User: The target is catechol 2,3-dioxygenase from Alphaproteobacteria. The site spans a helix, the loop before it and neighboring strands.

Target sequence: MNQHSSTSPLFRGIEHIGLSVPDLEAATQFFCDVLGCRLVHSRGPTAAADPTRSKEALKFLRDNLGVHEGTTVTGIAMLRSGHGANIELFEFKSSARREEMPNNADIGGHHLAFYSEDIGRAVEHLSASGARILGEVKTVTTGPEEGMSWVYFVAPWGLHMELVSYPQGKGYEKSDPPVRLWTPTRPAD

Starting minibinder, 67 residues: SQMDEYYERAREAIATAPSLEDALEALDEIVSEMVEALKKGGSDFDLVDFFEFLYFYDALADAVENQ

This is the structural model for those sequences.
């Protein structure tokens, strides 16, 4: 019985997305200066590139953060992403770290989508700011995503991302379904 | 705060220990306490504070190795 559907669910949604970035300051600047995120707090980056000499601390990091042997955390930043979930940036150093971002089709090749009311201006802005736009903006003309414009882009360090825009809503909304997708067009708080 | 106390102990150990090796051993004990506090929860410091202390610890470890 769904009588408790009005009570607090066990999970209340994505609170943040964590990203490992090669350069914390550059990534923070990109999210903040280009994508309009706001820095809430940060630590580092530190100059230390070597793993900590403490064997107990290394064991703790591996066991609790799931990082490669000998990984050092050199910096962390927490960002507010407009009306969306927060973004946490980590800078790690590790000899075992993969340096190349996954292809968008790889397992683990996730992308983040940002909403813009004016996708054309957003594309012009991103292009001028060091992002690589993948093709041209497309608008869905039928089906549940009808009315949505979209284009993928790649951040300077290779993170796959997407722009979406649907100022008129999307096709699936026309049936007034019992479940609607969350949308950053309204403040979450 | 716990972090203020950890740093005070670390500075005292460096100032008073008979050798850098003895100071480093005292810092090892502090790191062990920090790890246990993080495992149990309820500590007033976070992982970022921990990493900053580890940077301090590693500077001493380097000094021991290079003397």
């Amino acid at each position: 019985m769904n009588q408790h559907s009005s009570t607090s669910p066990l999970f209340r949604g994505i609170e943040h997305i964590g990203l490992s970035v090669p350069d914390l300051e550059a990534a923070t600047q990109f999210f903040c200066d280009v994508l309009g995120c706001r820095l809430v707090h940060s630590r580092g980056p530190t100059a230390a590139a070597d793993p900590t000499r403490s064997k107990e601390a290394l064991k703790f990091l591996r066991d609790n953060l799931g990082v490669h042997e000998g990984t050092t955390v050199t910096g962390i930043a927490m960002l507010r992403s407009g009306h969306g979930a927060n973004i946490e940036l980590f800078e790690f150093k590790s000899s075992a770290r993969r340096e190349e971002m996954p292809n968008n089709a790889d397992i683990g090749g996730h992308h983040l989508a940002f909403y813009s009311e004016d996708i054309g201006r957003a594309v012009e802005h991103l292009s001028a700011s060091g992002a690589r736009i993948l093709g041209e903006v497309k608008t869905v003309t039928t089906g549940p995503e009808e009315g949505m414009s979209w284009v993928y882009f790649v951040a300077p360090w290779g993170l796959h991302m997407e722009l979406v825009s649907y100022p008129q809503g999307k096709g699936y909304e026309k049936s007034d379904p019992p479940v609607r997708l969350w949308t950053p067009t309204r403040p979450a708080d | 705060s716990q972090m203020d106390e950890y740093y005070e102990r670390a500075r005292e150990a460096i100032a008073t220990a008979p050798s850098l090796e003895d100071a480093l051993e005292a810092l090892d004990e502090i790191v062990s306490e920090m790890v246990e506090a993080l495992k149990k929860g309820g500590s007033d410091f976070d992982l970022v504070d921990f990493f900053e202390f580890l940077y301090f610890y590693d500077a001493l470890a380097d000094a021991v190795e290079n003397q």

Reply: All structures and binding effects here come from computation, not measurement. Each variant is built on and compared with the incumbent, the best design so far.

User: What do S to H at position 32 and V to Q at 48 do?

Reply: Predicted affinity is essentially unchanged, so the incumbent stays. In binder helix 2, H32 keeps serine's hydrogen bond to target E56 and adds packing. In helix 3, Q48 rests against target R43 and I76, as valine does.

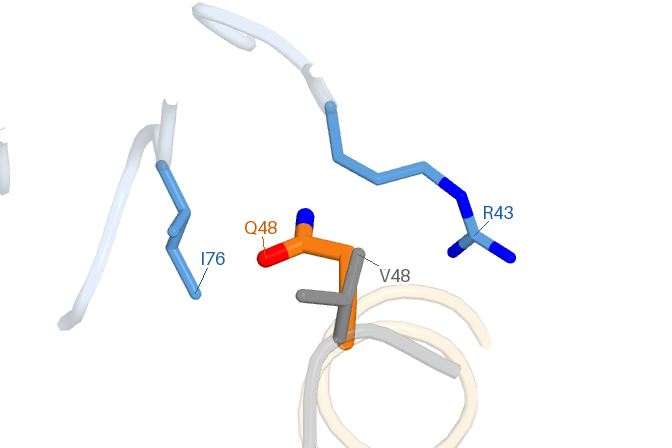
V to Q at position 48 near target R43 and I76, with the old side chain gray, the new orange and target residues blue. Throughout, dashed lines are the polar contacts of just the one model drawn; the description keeps to bonds found in a majority of the models.

User: And L to E at 54 with E to K at 65?

Reply: This variant is predicted to bind more weakly, with no reliable pose. In helix 3, the incumbent's L54 covers target A57 and its E65 pairs with target R53. Burying an acid or facing arginine with lysine could each hurt.

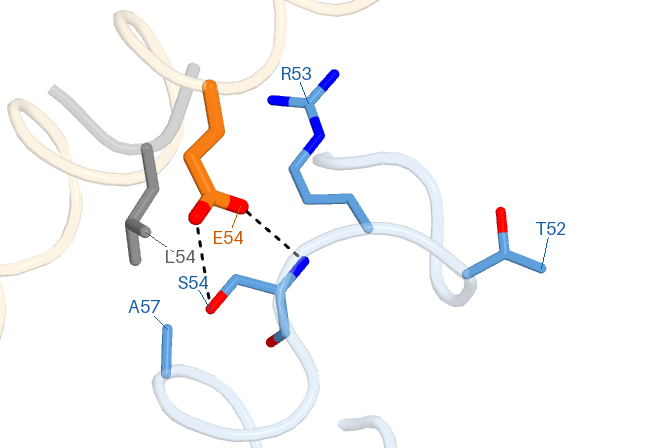
L to E at position 54, near target R53 and A57.

User: V to F at 31 and D to P at 49?

Reply: Predicted affinity decreases, and the binder's placement is uncertain. V31 in helix 2 only grazes target S54 and A57. Proline cannot make D49's salt bridge to target R43 and may distort helix 3.

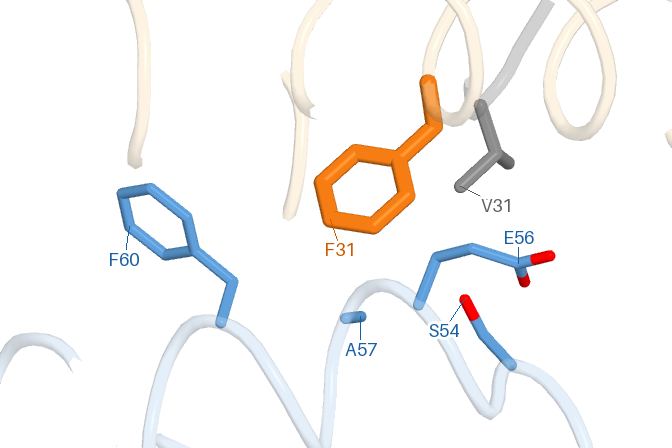
V to F at position 31, near target S54 and A57.

User: D to N at 58 and E to D at 65?

Reply: The pair is predicted to stabilize the complex and becomes the incumbent. In helix 3, D58 hydrogen-bonds to target T52 and the R53 backbone; N58 instead bonds to the backbones of target P51 and R53. Unlike a carboxylate, its amide can donate hydrogen bonds, which may suit this loop. Binder D65 keeps the bridge to target R53.

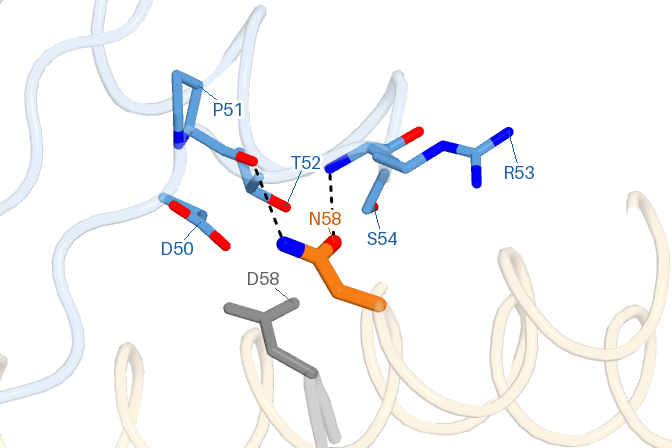
D to N at position 58, near target P51, T52 and R53.

User: V to L at 35 and Y to D at 55?

Reply: Predicted affinity decreases sharply, and no dependable pose emerges. V35 in helix 2 touches target F60, while Y55 in helix 3 lies against target A48 and A49, hydrogen-bonding to the former's backbone. Leucine may crowd the ring, or a charge may suit those alanines poorly.

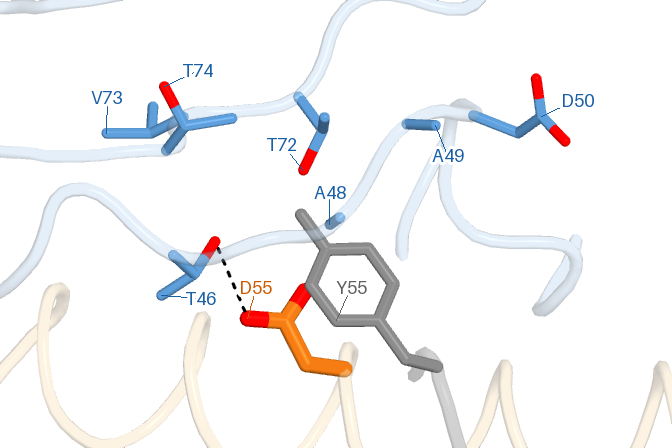
Y to D at position 55, near target A48 and A49.

User: V to L at 31 and A to K at 61?

Reply: They are predicted to destabilize the complex. Binder L31, like valine, hardly reaches the target. In helix 3, A61 fits against target R53 with a backbone hydrogen bond; K61 loses that bond and brings positive charge close, probably repelling the arginine.

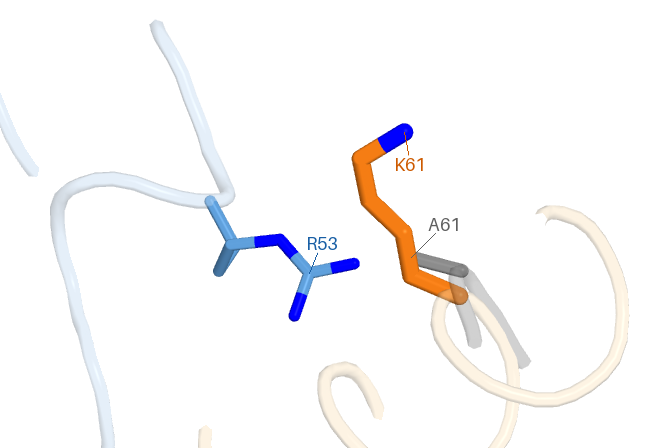
A to K at position 61, beside target R53.

User: N to D at 58 and D to K at 65?

Reply: The variant is predicted to bind much more weakly, without a trustworthy pose. It gives up the binder's N58 amide and replaces an acidic partner of target R53 with a like charge. Either could contribute.

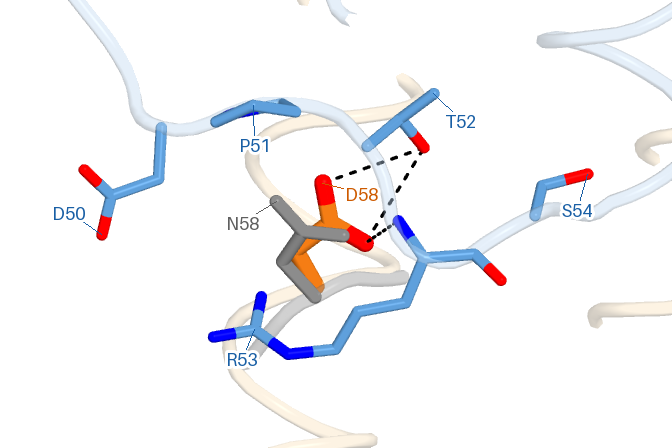
N to D at position 58, near target P51 and R53.

User: V to I at 48 and Y to S at 55?

Reply: Predicted affinity increases, and both mutations carry forward. Binder I48 keeps valine's contacts with target R43 and I76 and also reaches V73, T74 and G75. Binder S55 loses tyrosine's hydrogen bond and just brushes target A48. Fuller coverage of the strand plausibly explains the gain, though neither mutation is isolated.

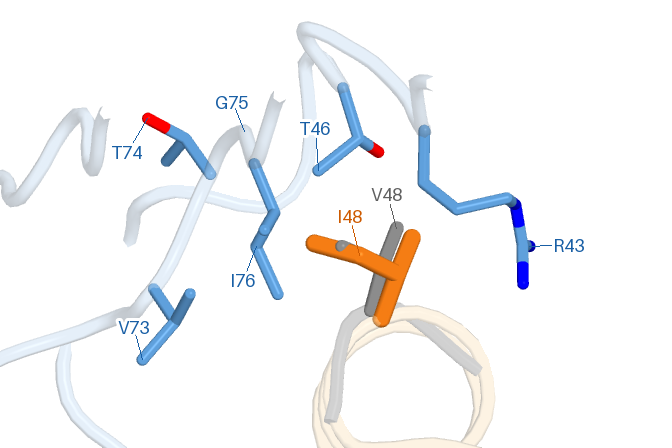
V to I at position 48, against target R43 and V73 through I76.

User: I to E at 48 and D to E at 49?

Reply: Predicted affinity decreases steeply. Binder E48 gains a salt bridge to target R43 but loses the packing from V73 through I76, while binder E49 drops aspartate's bridge. A relocated charge pair apparently cannot replace that packing.

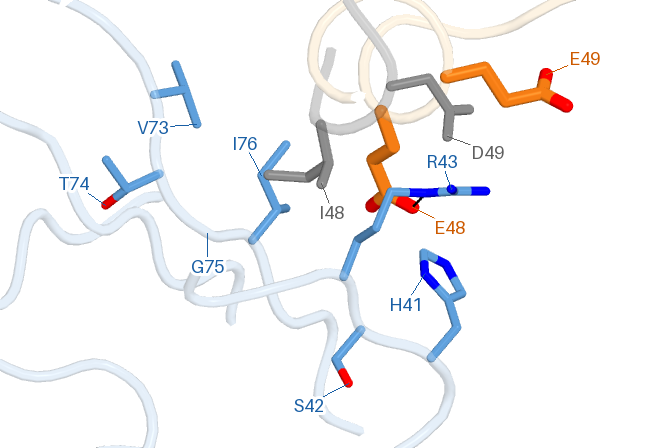
I to E at position 48 and D to E at 49, near target R43 and I76.

User: S to D at 32 and D to E at 65?

Reply: This pair is predicted to bind more weakly. Binder S32 sits against target E56, so aspartate puts two acids together, a likely penalty. Binder E65 still bridges to target R53.

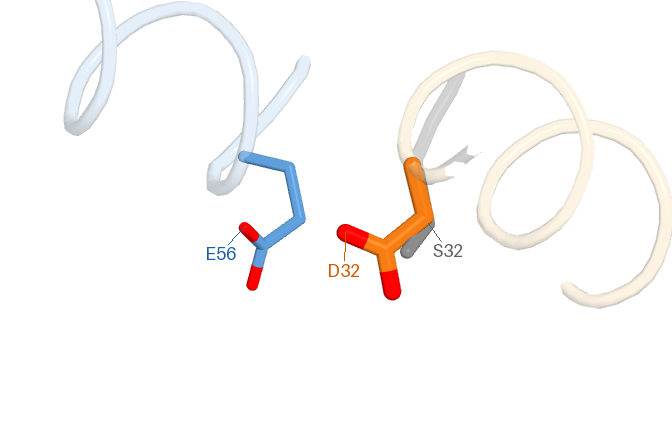
S to D at position 32, beside target E56.

User: I to V at 48 and N to D at 58?

Reply: These reversions are predicted to destabilize the complex greatly. Binder V48 loses target V73 and T74, and binder D58 trades the target P51 backbone bond for one to T52. This suggests that at least one of I48 and N58 matters.

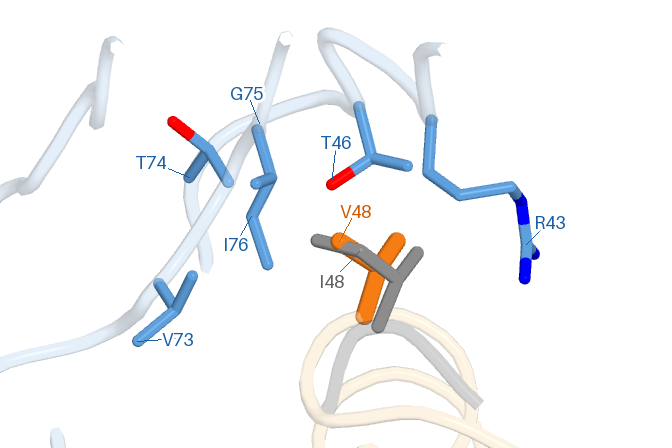
I to V at position 48, near target V73 and T74.

User: D to E at 49 and F to L at 51?

Reply: Predicted affinity decreases substantially. Binder E49 again loses the bridge to target R43, so length seems to matter as well as charge. In helix 3, L51 keeps phenylalanine's contacts with target L61 and V73 but not T72, and binder I48 loses target T74 and G75.

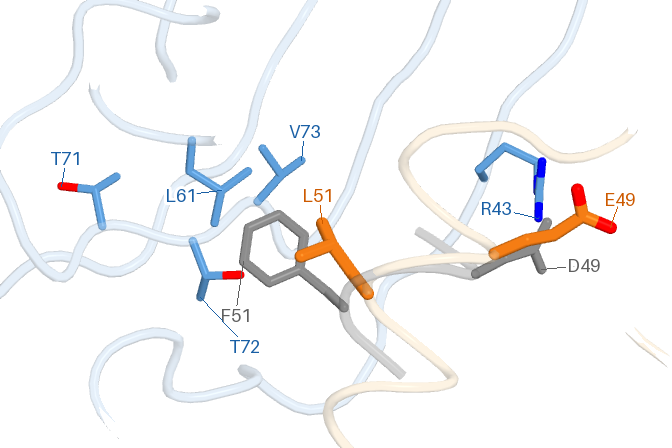
F to L at position 51 and D to E at 49, near target R43, L61 and V73.

User: K to E at 39 and F to V at 51?

Reply: This variant is predicted to bind more tightly and becomes the incumbent. In helix 2, E39 leans on target F60 as lysine does. Binder V51 leaves target L61, T72 and V73 for A48, while binder I48 and E52 gain contact with target T46. The smaller residue may let the helix settle, but the contacts don't establish why the pair helps.

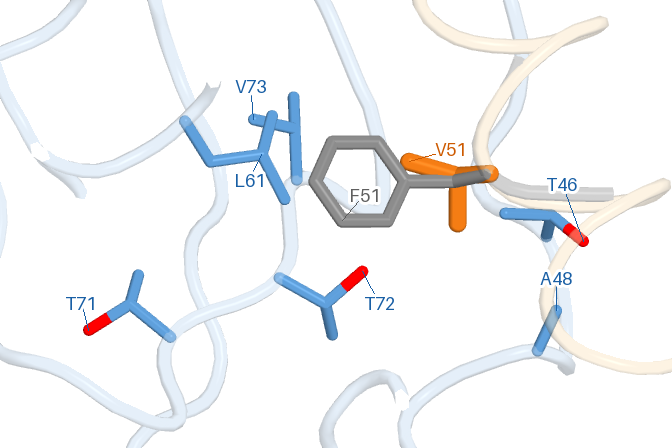
F to V at position 51, near target A48, L61 and V73.

User: D to Q at 49 and Y to E at 57?

Reply: Predicted affinity decreases strongly. Neutral binder Q49 cannot form the salt bridge to target R43. In helix 3, E57 keeps tyrosine's contact with target R53 but loses S54. A new bridge from binder D28 to target R53 evidently fails to compensate.

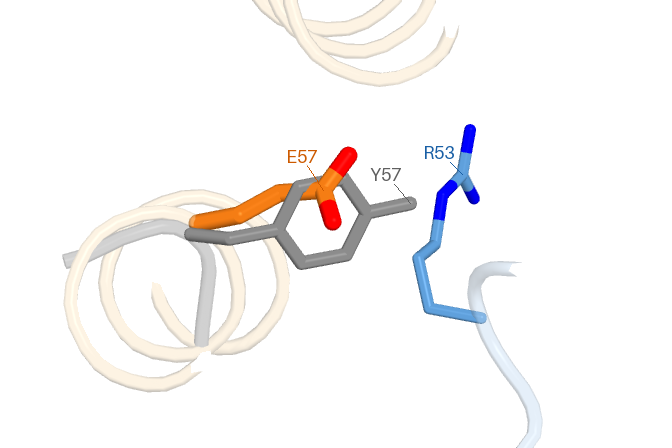
Y to E at position 57 beside target R53, with the old binder overlaid on the new pose.

User: D to Y at 46 and N to W at 58?

Reply: They are predicted to destabilize the complex severely, leaving the pose in doubt. Tyrosine removes the salt bridge from binder loop residue D46 to target R43. Tryptophan is probably too bulky to reproduce N58's bonds to the target backbone.

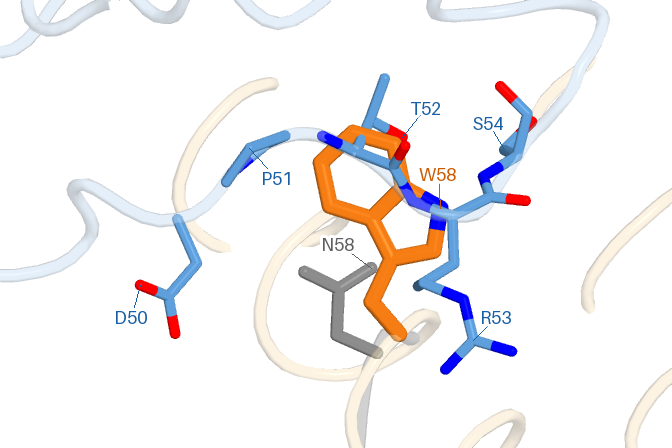
N to W at position 58 near target P51 and R53, with the variant overlaid on the earlier pose.

User: L to W at 38 and I to V at 48?

Reply: The variant is predicted to bind far more weakly. In helix 2, W38 contacts target F60 as leucine does, but binder E39 loses that ring. Binder V48 gives up target T46, V73 and T74, again suggesting that isoleucine's extra carbon counts.

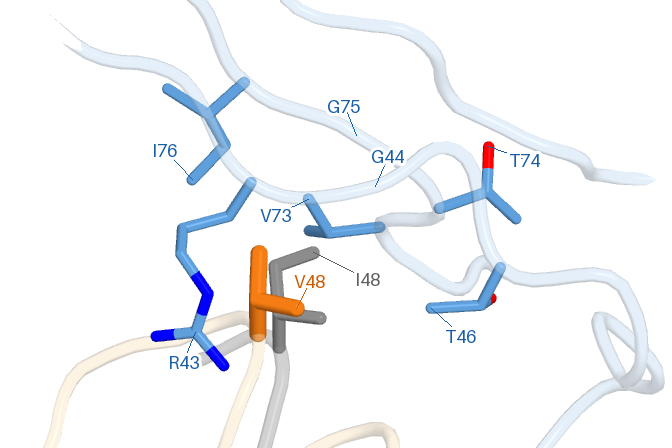
I to V at position 48, near target T46, V73 and T74.

User: D to Y at 28 and S to L at 55?

Reply: Predicted affinity decreases considerably. In helix 2, Y28 presses on target S54, which aspartate only skims. Binder L55 loses serine's contact with target A48, and binder V31, D46 and I48 each lose packing. The added bulk may shift the binder.

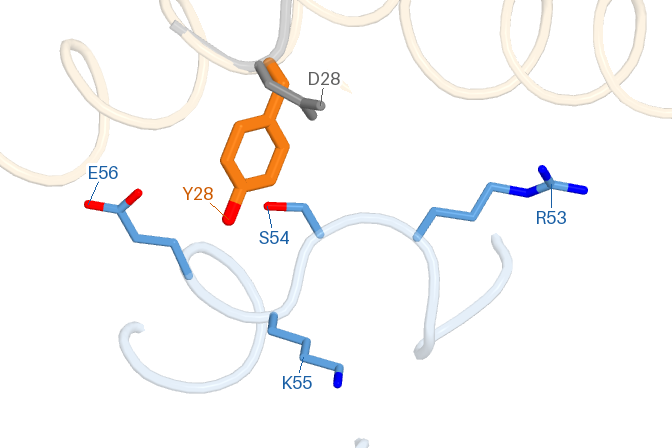
D to Y at position 28 near target S54, with the old binder overlaid on the new pose.

User: Which design comes out best?

Reply: The incumbent, with E39, I48, V51, S55, N58 and D65, is predicted to bind much more tightly than the start, with a confidently modelled interface.

Final sequence: SQMDEYYERAREAIATAPSLEDALEALDEIVSEMVEALEKGGSDFDLIDFVEFLSFYNALADAVDNQ

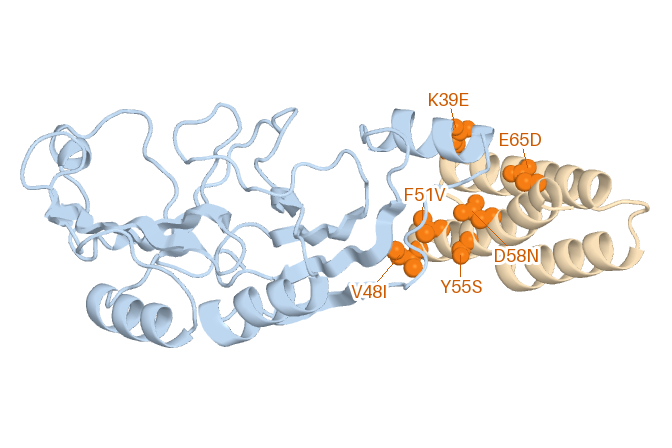
The final complex, target pale blue and binder pale orange, with mutated side chains as orange spheres.

User: What does this target want from a binder?

Reply: The predictions favor acidic partners for two target arginines: binder D46 and D49 for R43, and binder D62 and D65 for R53. Between them, they favor isoleucine at binder position 48 to cover the strand and asparagine at 58 to bond with the loop backbone. Nonpolar binder residues V35, L38, F50 and L54 cover target A57 and F60, and the compact V51 and S55 fit beside target A48.

They disfavor lysine at binder positions 61 and 65, an acid at 32 facing target E56, a charge at 48, replacing D49, and probably bulky residues at 58. Because the mutations come in pairs, each single-position preference remains an inference.